Researcher: The target is L-dopachrome isomerase from Arachnida, with this sequence: MPTFVLNTNVSKDKISEDFLKNTAKLIAEILKKPISYVVVHVNPDQLMSWGGTSDPCANATLGSIGNLGTSENVKISKALFEHVKDTLGIKPDRMYITYVDLERANVGYMGTTFADM

The starting minibinder is: QVFTDKMRIEAQNEFVDTMQRLGGRPPPVLSEEEFAEAARAIPGDRLDFFFDLALEYLGLPPRDAPEVPLEEKIRVLRAFARALV

Co-folded model of the target and the binder:
């Protein structure tokens, strides 16, 4: 169920048509989860600042049922920060990623939870 | 070992796609009986490949016998499908 939400002031026009697919592929690879379970949600053109400036920046969240942790999140960060810099021009010192390790009971799908499956 | 990790990810995707095609629904929502019926339709050599992949992913010991009962393979594959969510 990996879910990646990216909020950025980068213009939609600067986001390639392949960005969602390539980001989902990367997340599936680094989390070792099927690509068909990955959701990528991008909010471009957002009213944002970082350090009092409107230069490109982002606020992101990666939720997952497991496969997160102290050492894992360092490896995930290395990949995601490089990817976002290379594809959107957002410098690594102008983005936060919040990692959320989710419980099965707290994720609904198909009218129930993953704990009740 | 990047290409080795890539091969594992591709096999995971293949497993999920195979189970969804044979079961008619995403693997996590298949009942135990529906999952077992779909898994029995997988060719034996392919089933064994997915079983070995599942053991590695779950951190379980590799097969220690040449013949593992089919129902044991299916139980491990179901645990694997649940872990992949």
């Amino acid at each position: 169920m990996p879910t990646f939400v990216l909020n950025t002031n980068v213009s939609k026009d600067k986001i390639s048509e392949d960005f969602l697919k390539n980001t989902a592929k990367l997340i599936a690879e680094i989390l070792k989860k099927p690509i068909s379970y990955v959701v990528v949600h991008v909010n471009p053109d957002q009213l944002m600042s970082w350090g009092g400036t409107s230069d490109p920046c982002a606020n992101a969240t990666l939720g997952s049922i497991g496969n997160l942790g102290t050492s894992e999140n360092v490896k995930i960060s290395k990949a995601l920060f490089e990817h976002v810099k290379d594809t959107l021009g957002i410098k690594p010192d102008r983005m936060y990623i919040t990692y959320v390790d989710l419980e099965r009971a707290n994720v609904g799908y198909m009218g129930t939870t993953f704990a009740d499956m | 070992q990047v290409f080795t990790d890539k091969m594992r990810i591709e096999a995971q995707n293949e497993f999920v796609d195979t189970m969804q095609r044979l079961g008619g629904r995403p693997p996590p929502v298949l009942s135990e009986e529906e999952f077992a019926e779909a898994a029995r339709a997988i060719p034996g050599d392919r089933l064994d490949f997915f079983f070995d992949l599942a053991l590695e992913y779950l951190g379980l010991p590799p097969r220690d016998a040449p013949e593992v009962p089919l129902e044991e393979k299916i139980r491990v594959l179901r645990a694997f499908a649940r872990a992949l969510v």

Modeller: All structures and binding outcomes here are computed predictions, and experiments might show something different.

Researcher: The first trial is L84R, in the binder's fourth helix, where leucine rests against target P34. Does this variant bind more tightly than the starting design?

Modeller: No, it is predicted to bind less tightly, so leucine stays. No reliable bound arrangement emerges, but a long, charged side chain probably suits the nonpolar proline ring poorly.

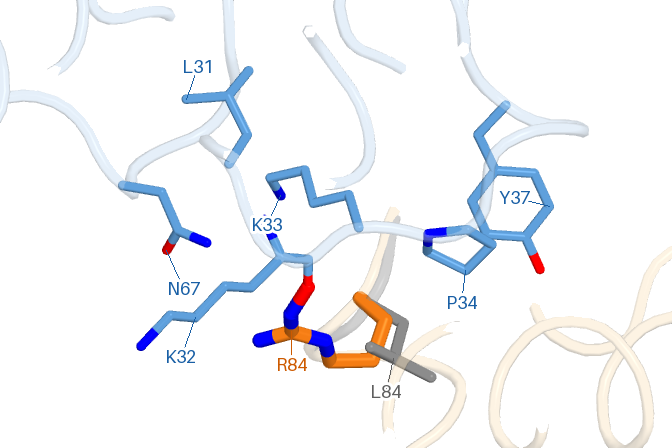
L84R is shown near target K32, K33, P34 and Y37, with the old side chain gray, the new one orange and target residues blue. Here and below, any dashes link polar atoms that lie close in one sampled model; the text follows the consensus of the predictions, so the two can differ.

Researcher: In the binder's first helix, I9 touches target E29. Is binding gained or reduced with I9F?

Modeller: Gained, in the prediction, making this the incumbent. Phenylalanine lies against K25, A28 and E29 on a target helix. Its flat aromatic ring may fit that surface better than branched isoleucine does.

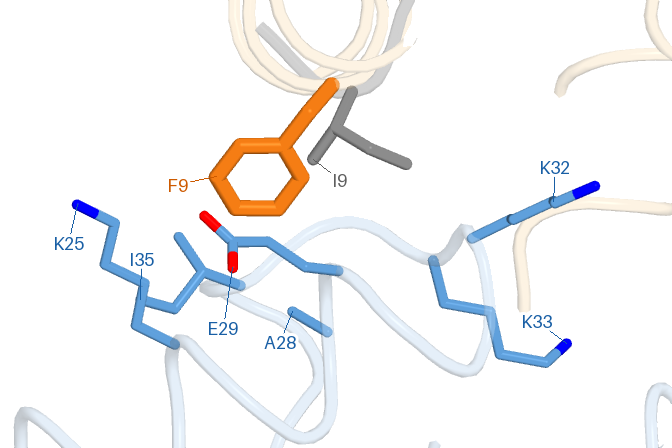
I9F is shown beside target K25, A28 and E29.

Researcher: A83, in the binder's fourth helix, only grazes target K33 and R104. Would A83Y tighten or loosen the grip?

Modeller: Loosen it, by prediction. Tyrosine merely brushes those residues and target N67. Binder Q12 shifts its hydrogen bond from the backbone of target K32 to that of K33, and binder Y57 loses its hold on K32. The bulky ring may disturb its neighbours.

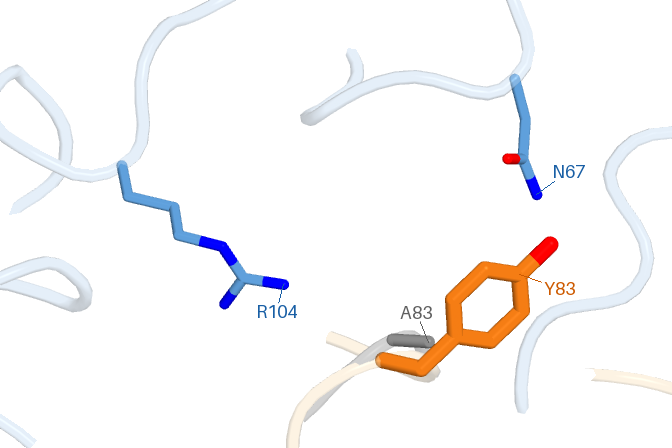
A83Y is shown with target N67 and R104.

Researcher: In the same helix, binder R82 hydrogen-bonds to the backbone of target M117. Its own backbone bonds to target R104, whose like charge is close by. Does R82P make the association less stable?

Modeller: Yes, the modelled association becomes less stable. The R104 bond survives, but the M117 bond goes, and binder Y57 loses its packing against target K32 and its bond to N67. These losses, perhaps with helix strain from proline, seem to outweigh any relief of repulsion.

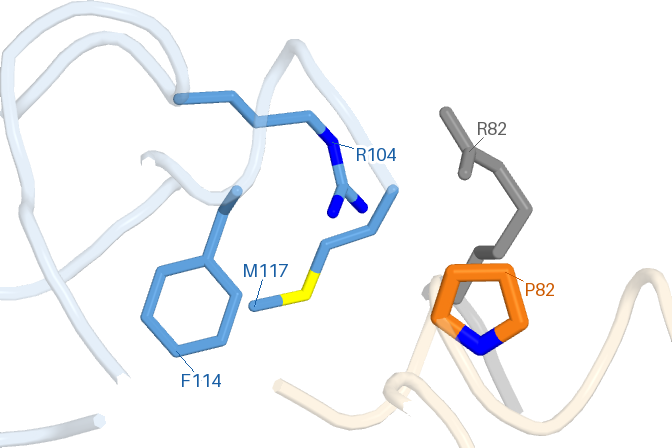
R82P is shown with target R104, F114 and M117.

Researcher: A11, in the binder's first helix, has no lasting contact with the target. Does the A11G variant bind more tightly than the incumbent?

Modeller: Yes, it is predicted to bind more tightly, so A11G is carried forward with I9F. Glycine makes no lasting contact either, and the contacts don't explain the gain.

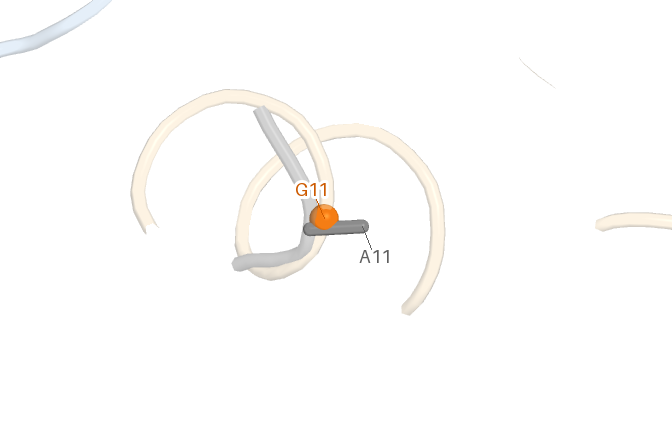
A11G is shown, with no target residue near enough to draw.

Researcher: Binder F9 lies against target K25, A28 and E29. Is binding gained or reduced with F9L?

Modeller: Predicted binding is reduced. Leucine touches A28 and E29 but not K25. Elsewhere, binder P28 gains packing against target F114, while binder V85 loses it against target M1. Both leucine and isoleucine trail phenylalanine, suggesting that ring shape matters beyond being hydrophobic.

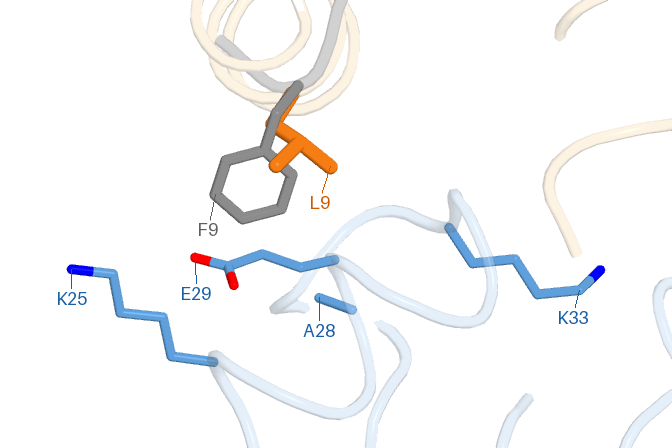
F9L is shown beside target K25, A28 and E29.

Researcher: Back at binder L84, which rests on target P34, would L84V tighten or loosen the grip?

Modeller: Loosen it greatly, according to the prediction. Valine still touches P34. Binder P26 picks up target M110, but binder V29 and V85 lose packing against target Y109 and M1, respectively. The shorter side chain may force the binder to sit differently.

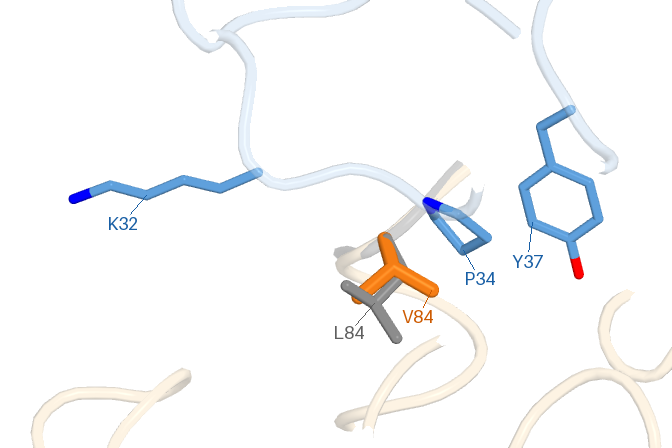
L84V is shown with target K32, P34 and Y37.

Researcher: V16, in the binder's first helix, sits against target P34 and Y37. Does V16W make the association less stable?

Modeller: Yes, the computed association is far less stable. There is no dependable bound structure to read contacts from, but tryptophan is probably too large for the space that valine fills.

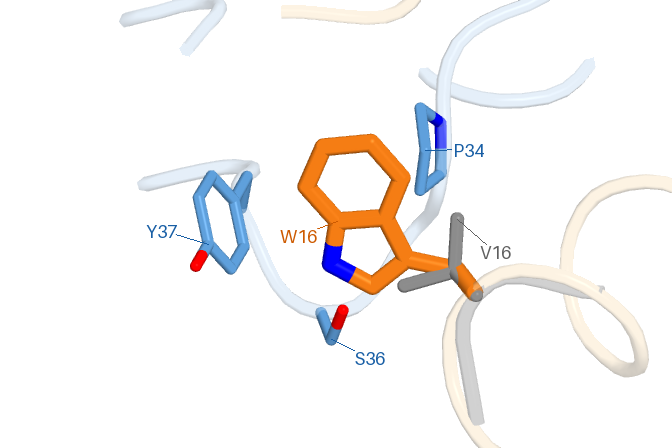
V16W is shown with target P34, S36 and Y37.

Researcher: The binder's C-terminal V85 shares a backbone-to-backbone hydrogen bond with target M1 and nestles against M1 and F114. Does the V85M variant bind more tightly than the incumbent?

Modeller: No, less tightly, as modelled. Methionine keeps the M1 bond and F114 contact, trades M1 packing for target R104, and bonds through its backbone to target K33. Binder R82 loses its bond to R104, so the longer side chain may crowd this corner.

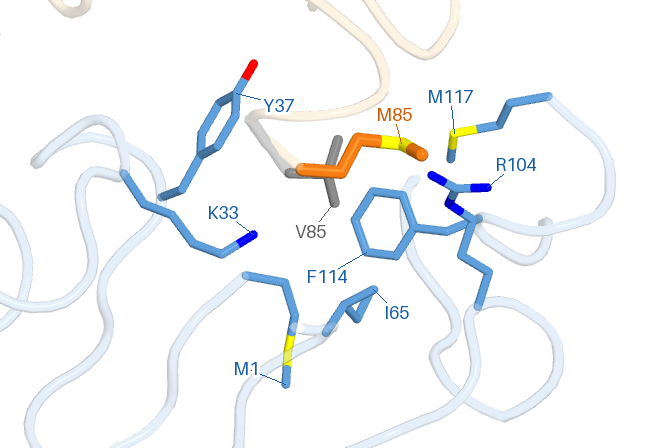
V85M is shown among target M1, K33, R104 and F114.

Researcher: D17, in the binder's first helix, just skims target S36. Is binding gained or reduced with D17S?

Modeller: Neither; predicted binding is about unchanged, and the incumbent stays. Serine has no persistent target contact, which suggests that the aspartate contributes little.

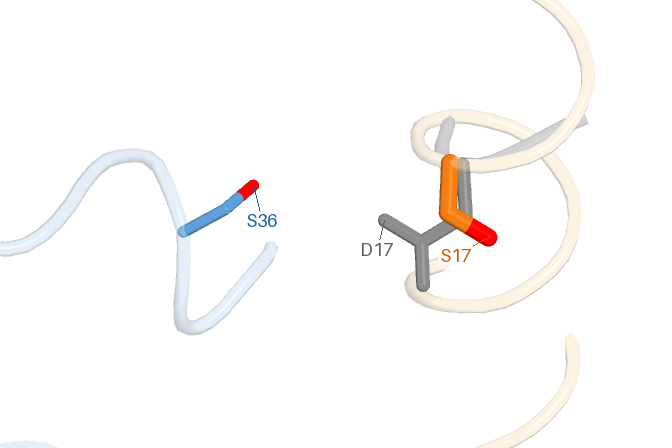
D17S is shown near target S36.

Researcher: Also in that helix, binder Q12 hydrogen-bonds to the backbone of target K32. Would Q12I tighten or loosen the grip?

Modeller: Tighten it, in the prediction, so Q12I joins I9F and A11G in the incumbent. Isoleucine presses against target K32 and P34. Binder R8 now also leans on K32 despite their like charges, while binder V85 loses packing against target M1. Covering the proline ring and lysine's hydrocarbon stem probably offers more than a hydrogen bond that competes with water.

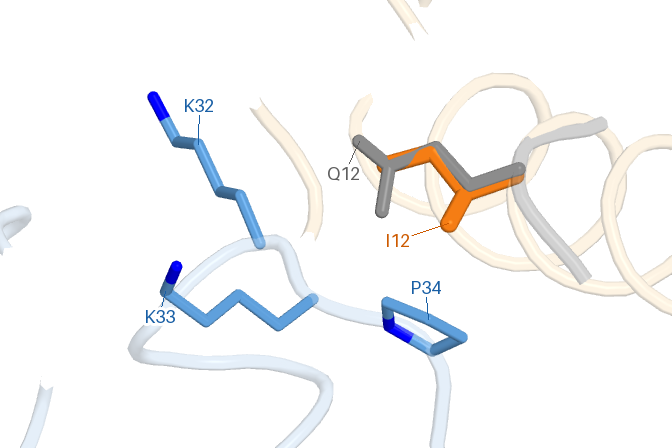
Q12I is shown beside target K32, K33 and P34.

Researcher: P27, in a binder loop, hardly reaches target Y37. Does P27I make the association less stable?

Modeller: No, computed stability is about the same, and the change isn't kept. Isoleucine also only brushes Y37. Binder P28 trades target Y37 for M117, and binder V29 loses target Y109 and M117. The loop apparently tolerates some rearrangement.

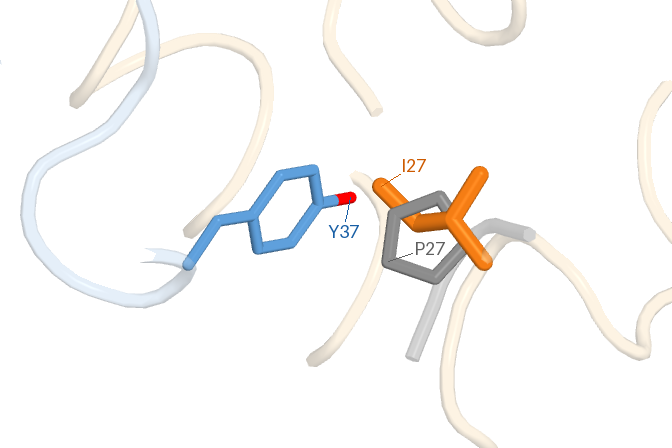
P27I is shown near target Y37.

Researcher: Next to it, binder P26 rests on target Y109. Does the P26E variant bind more tightly than the incumbent?

Modeller: No, it is expected to bind about as tightly, so proline stays. Glutamate hydrogen-bonds to Y109, while binder V29 loses contact with target M110 and M117. The gain and losses may cancel.

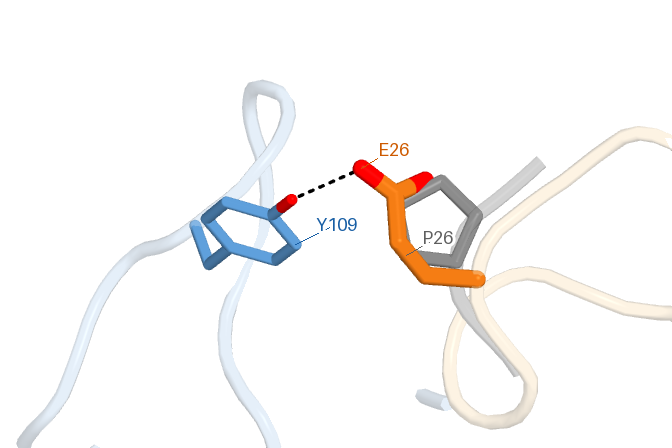
P26E is shown beside target Y109.

Researcher: Returning to binder F9, against target K25, A28 and E29, is binding gained or reduced with F9H?

Modeller: Neither; modelled binding is roughly unchanged, and the incumbent keeps phenylalanine. Histidine rests only on E29, so reaching K25 and A28 seems dispensable. A flat ring, which isoleucine and leucine lack, may be what counts.

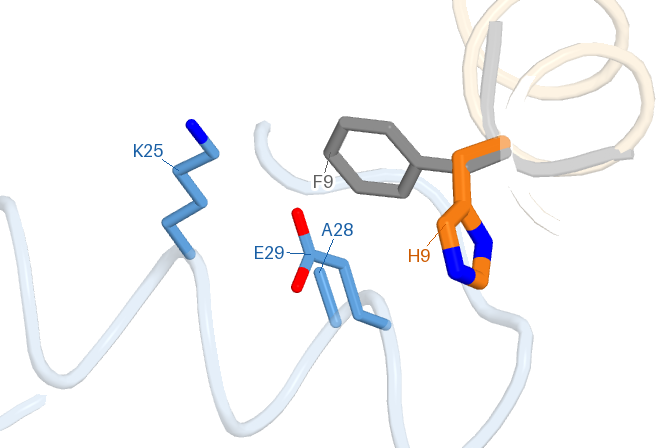
F9H is shown beside target K25, A28 and E29.

Researcher: Binder V85 now touches target F114, and its backbone bonds to target M1 and K33. Would V85L tighten or loosen the grip?

Modeller: Loosen it, by prediction. Leucine retains the M1 bond and F114 contact but loses the K33 bond. Taken with methionine, this suggests that compact valine seats the chain's end better than longer side chains do.

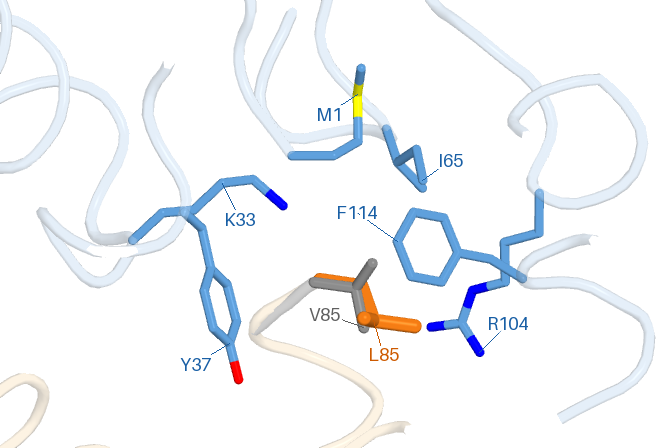
V85L is shown among target M1, K33, I65 and F114.

Researcher: Y57, in the binder's third helix, lies against target K32 and hydrogen-bonds to its backbone and to target N67. Does Y57N make the association less stable?

Modeller: Yes, the predicted association becomes less stable. Asparagine scarcely reaches K32 and makes neither bond. Binder I12 gains contact with target K33, while binder V85 loses its bond to it. Asparagine is probably too short to replace tyrosine's ring and hydroxyl.

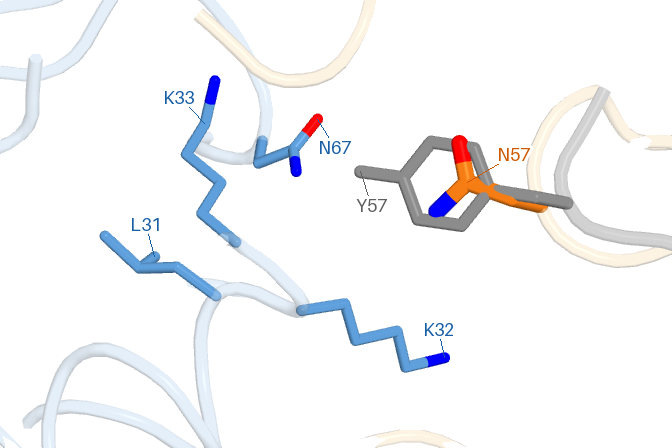
Y57N is shown with target K32, K33 and N67.

Researcher: Binder A83 makes only glancing contact with target K33 and R104. Does the A83E variant bind more tightly than the incumbent?

Modeller: No, about as tightly in the prediction, so alanine stays. Glutamate forms a salt bridge with R104, but the cost of drawing both charges away from water may offset the attraction.

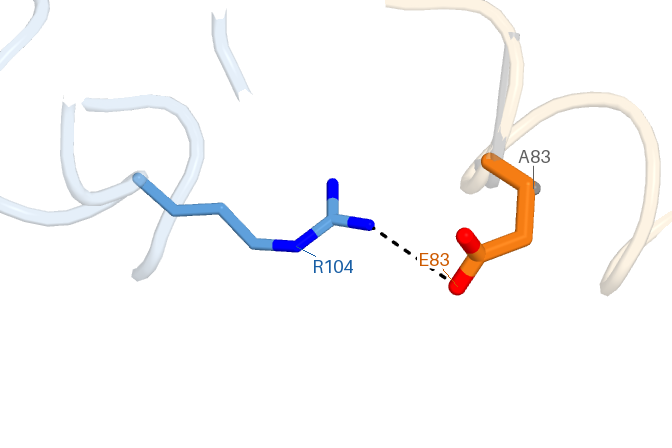
A83E is shown beside target R104.

Researcher: Which design is best overall?

Modeller: The one carrying I9F, A11G and Q12I, which is predicted to bind far better than the start and has a confidently modelled interface. Its sequence is: QVFTDKMRFEGINEFVDTMQRLGGRPPPVLSEEEFAEAARAIPGDRLDFFFDLALEYLGLPPRDAPEVPLEEKIRVLRAFARALV

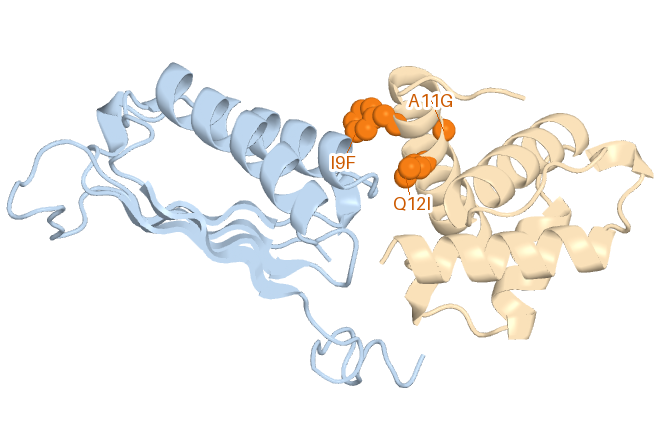
The whole final complex is shown, with the target pale blue, the binder pale orange and side chains that differ from the start as orange spheres.

Researcher: What does this target want from a binder?

Modeller: The predictions favor closely fitted nonpolar side chains around target K32, P34 and Y37: isoleucine at binder position 12, valine at 16 and leucine at 84. They also favor an aromatic ring at 9 against target E29, tyrosine at 57 bridging target K32 and N67, and arginine over proline at 82. At 85 they prefer valine, touching target F114 while its backbone bonds to M1 and K33. Glycine at 11 is favored for reasons the contacts don't reveal.

Binder N13 bonds to the backbone of target I35, and binder P28 and V29 cover target Y37, Y109, M110, F114 and M117, though no trial tests these binder positions directly. The changes at 17, 26 and 27, and glutamate at 83, bring no predicted gain, even where they add a hydrogen bond or salt bridge.

The predictions argue against bulky rings at binder positions 16 and 83, longer side chains at 85, a charged or shorter one at 84, a short one at 57, and leucine or isoleucine at 9.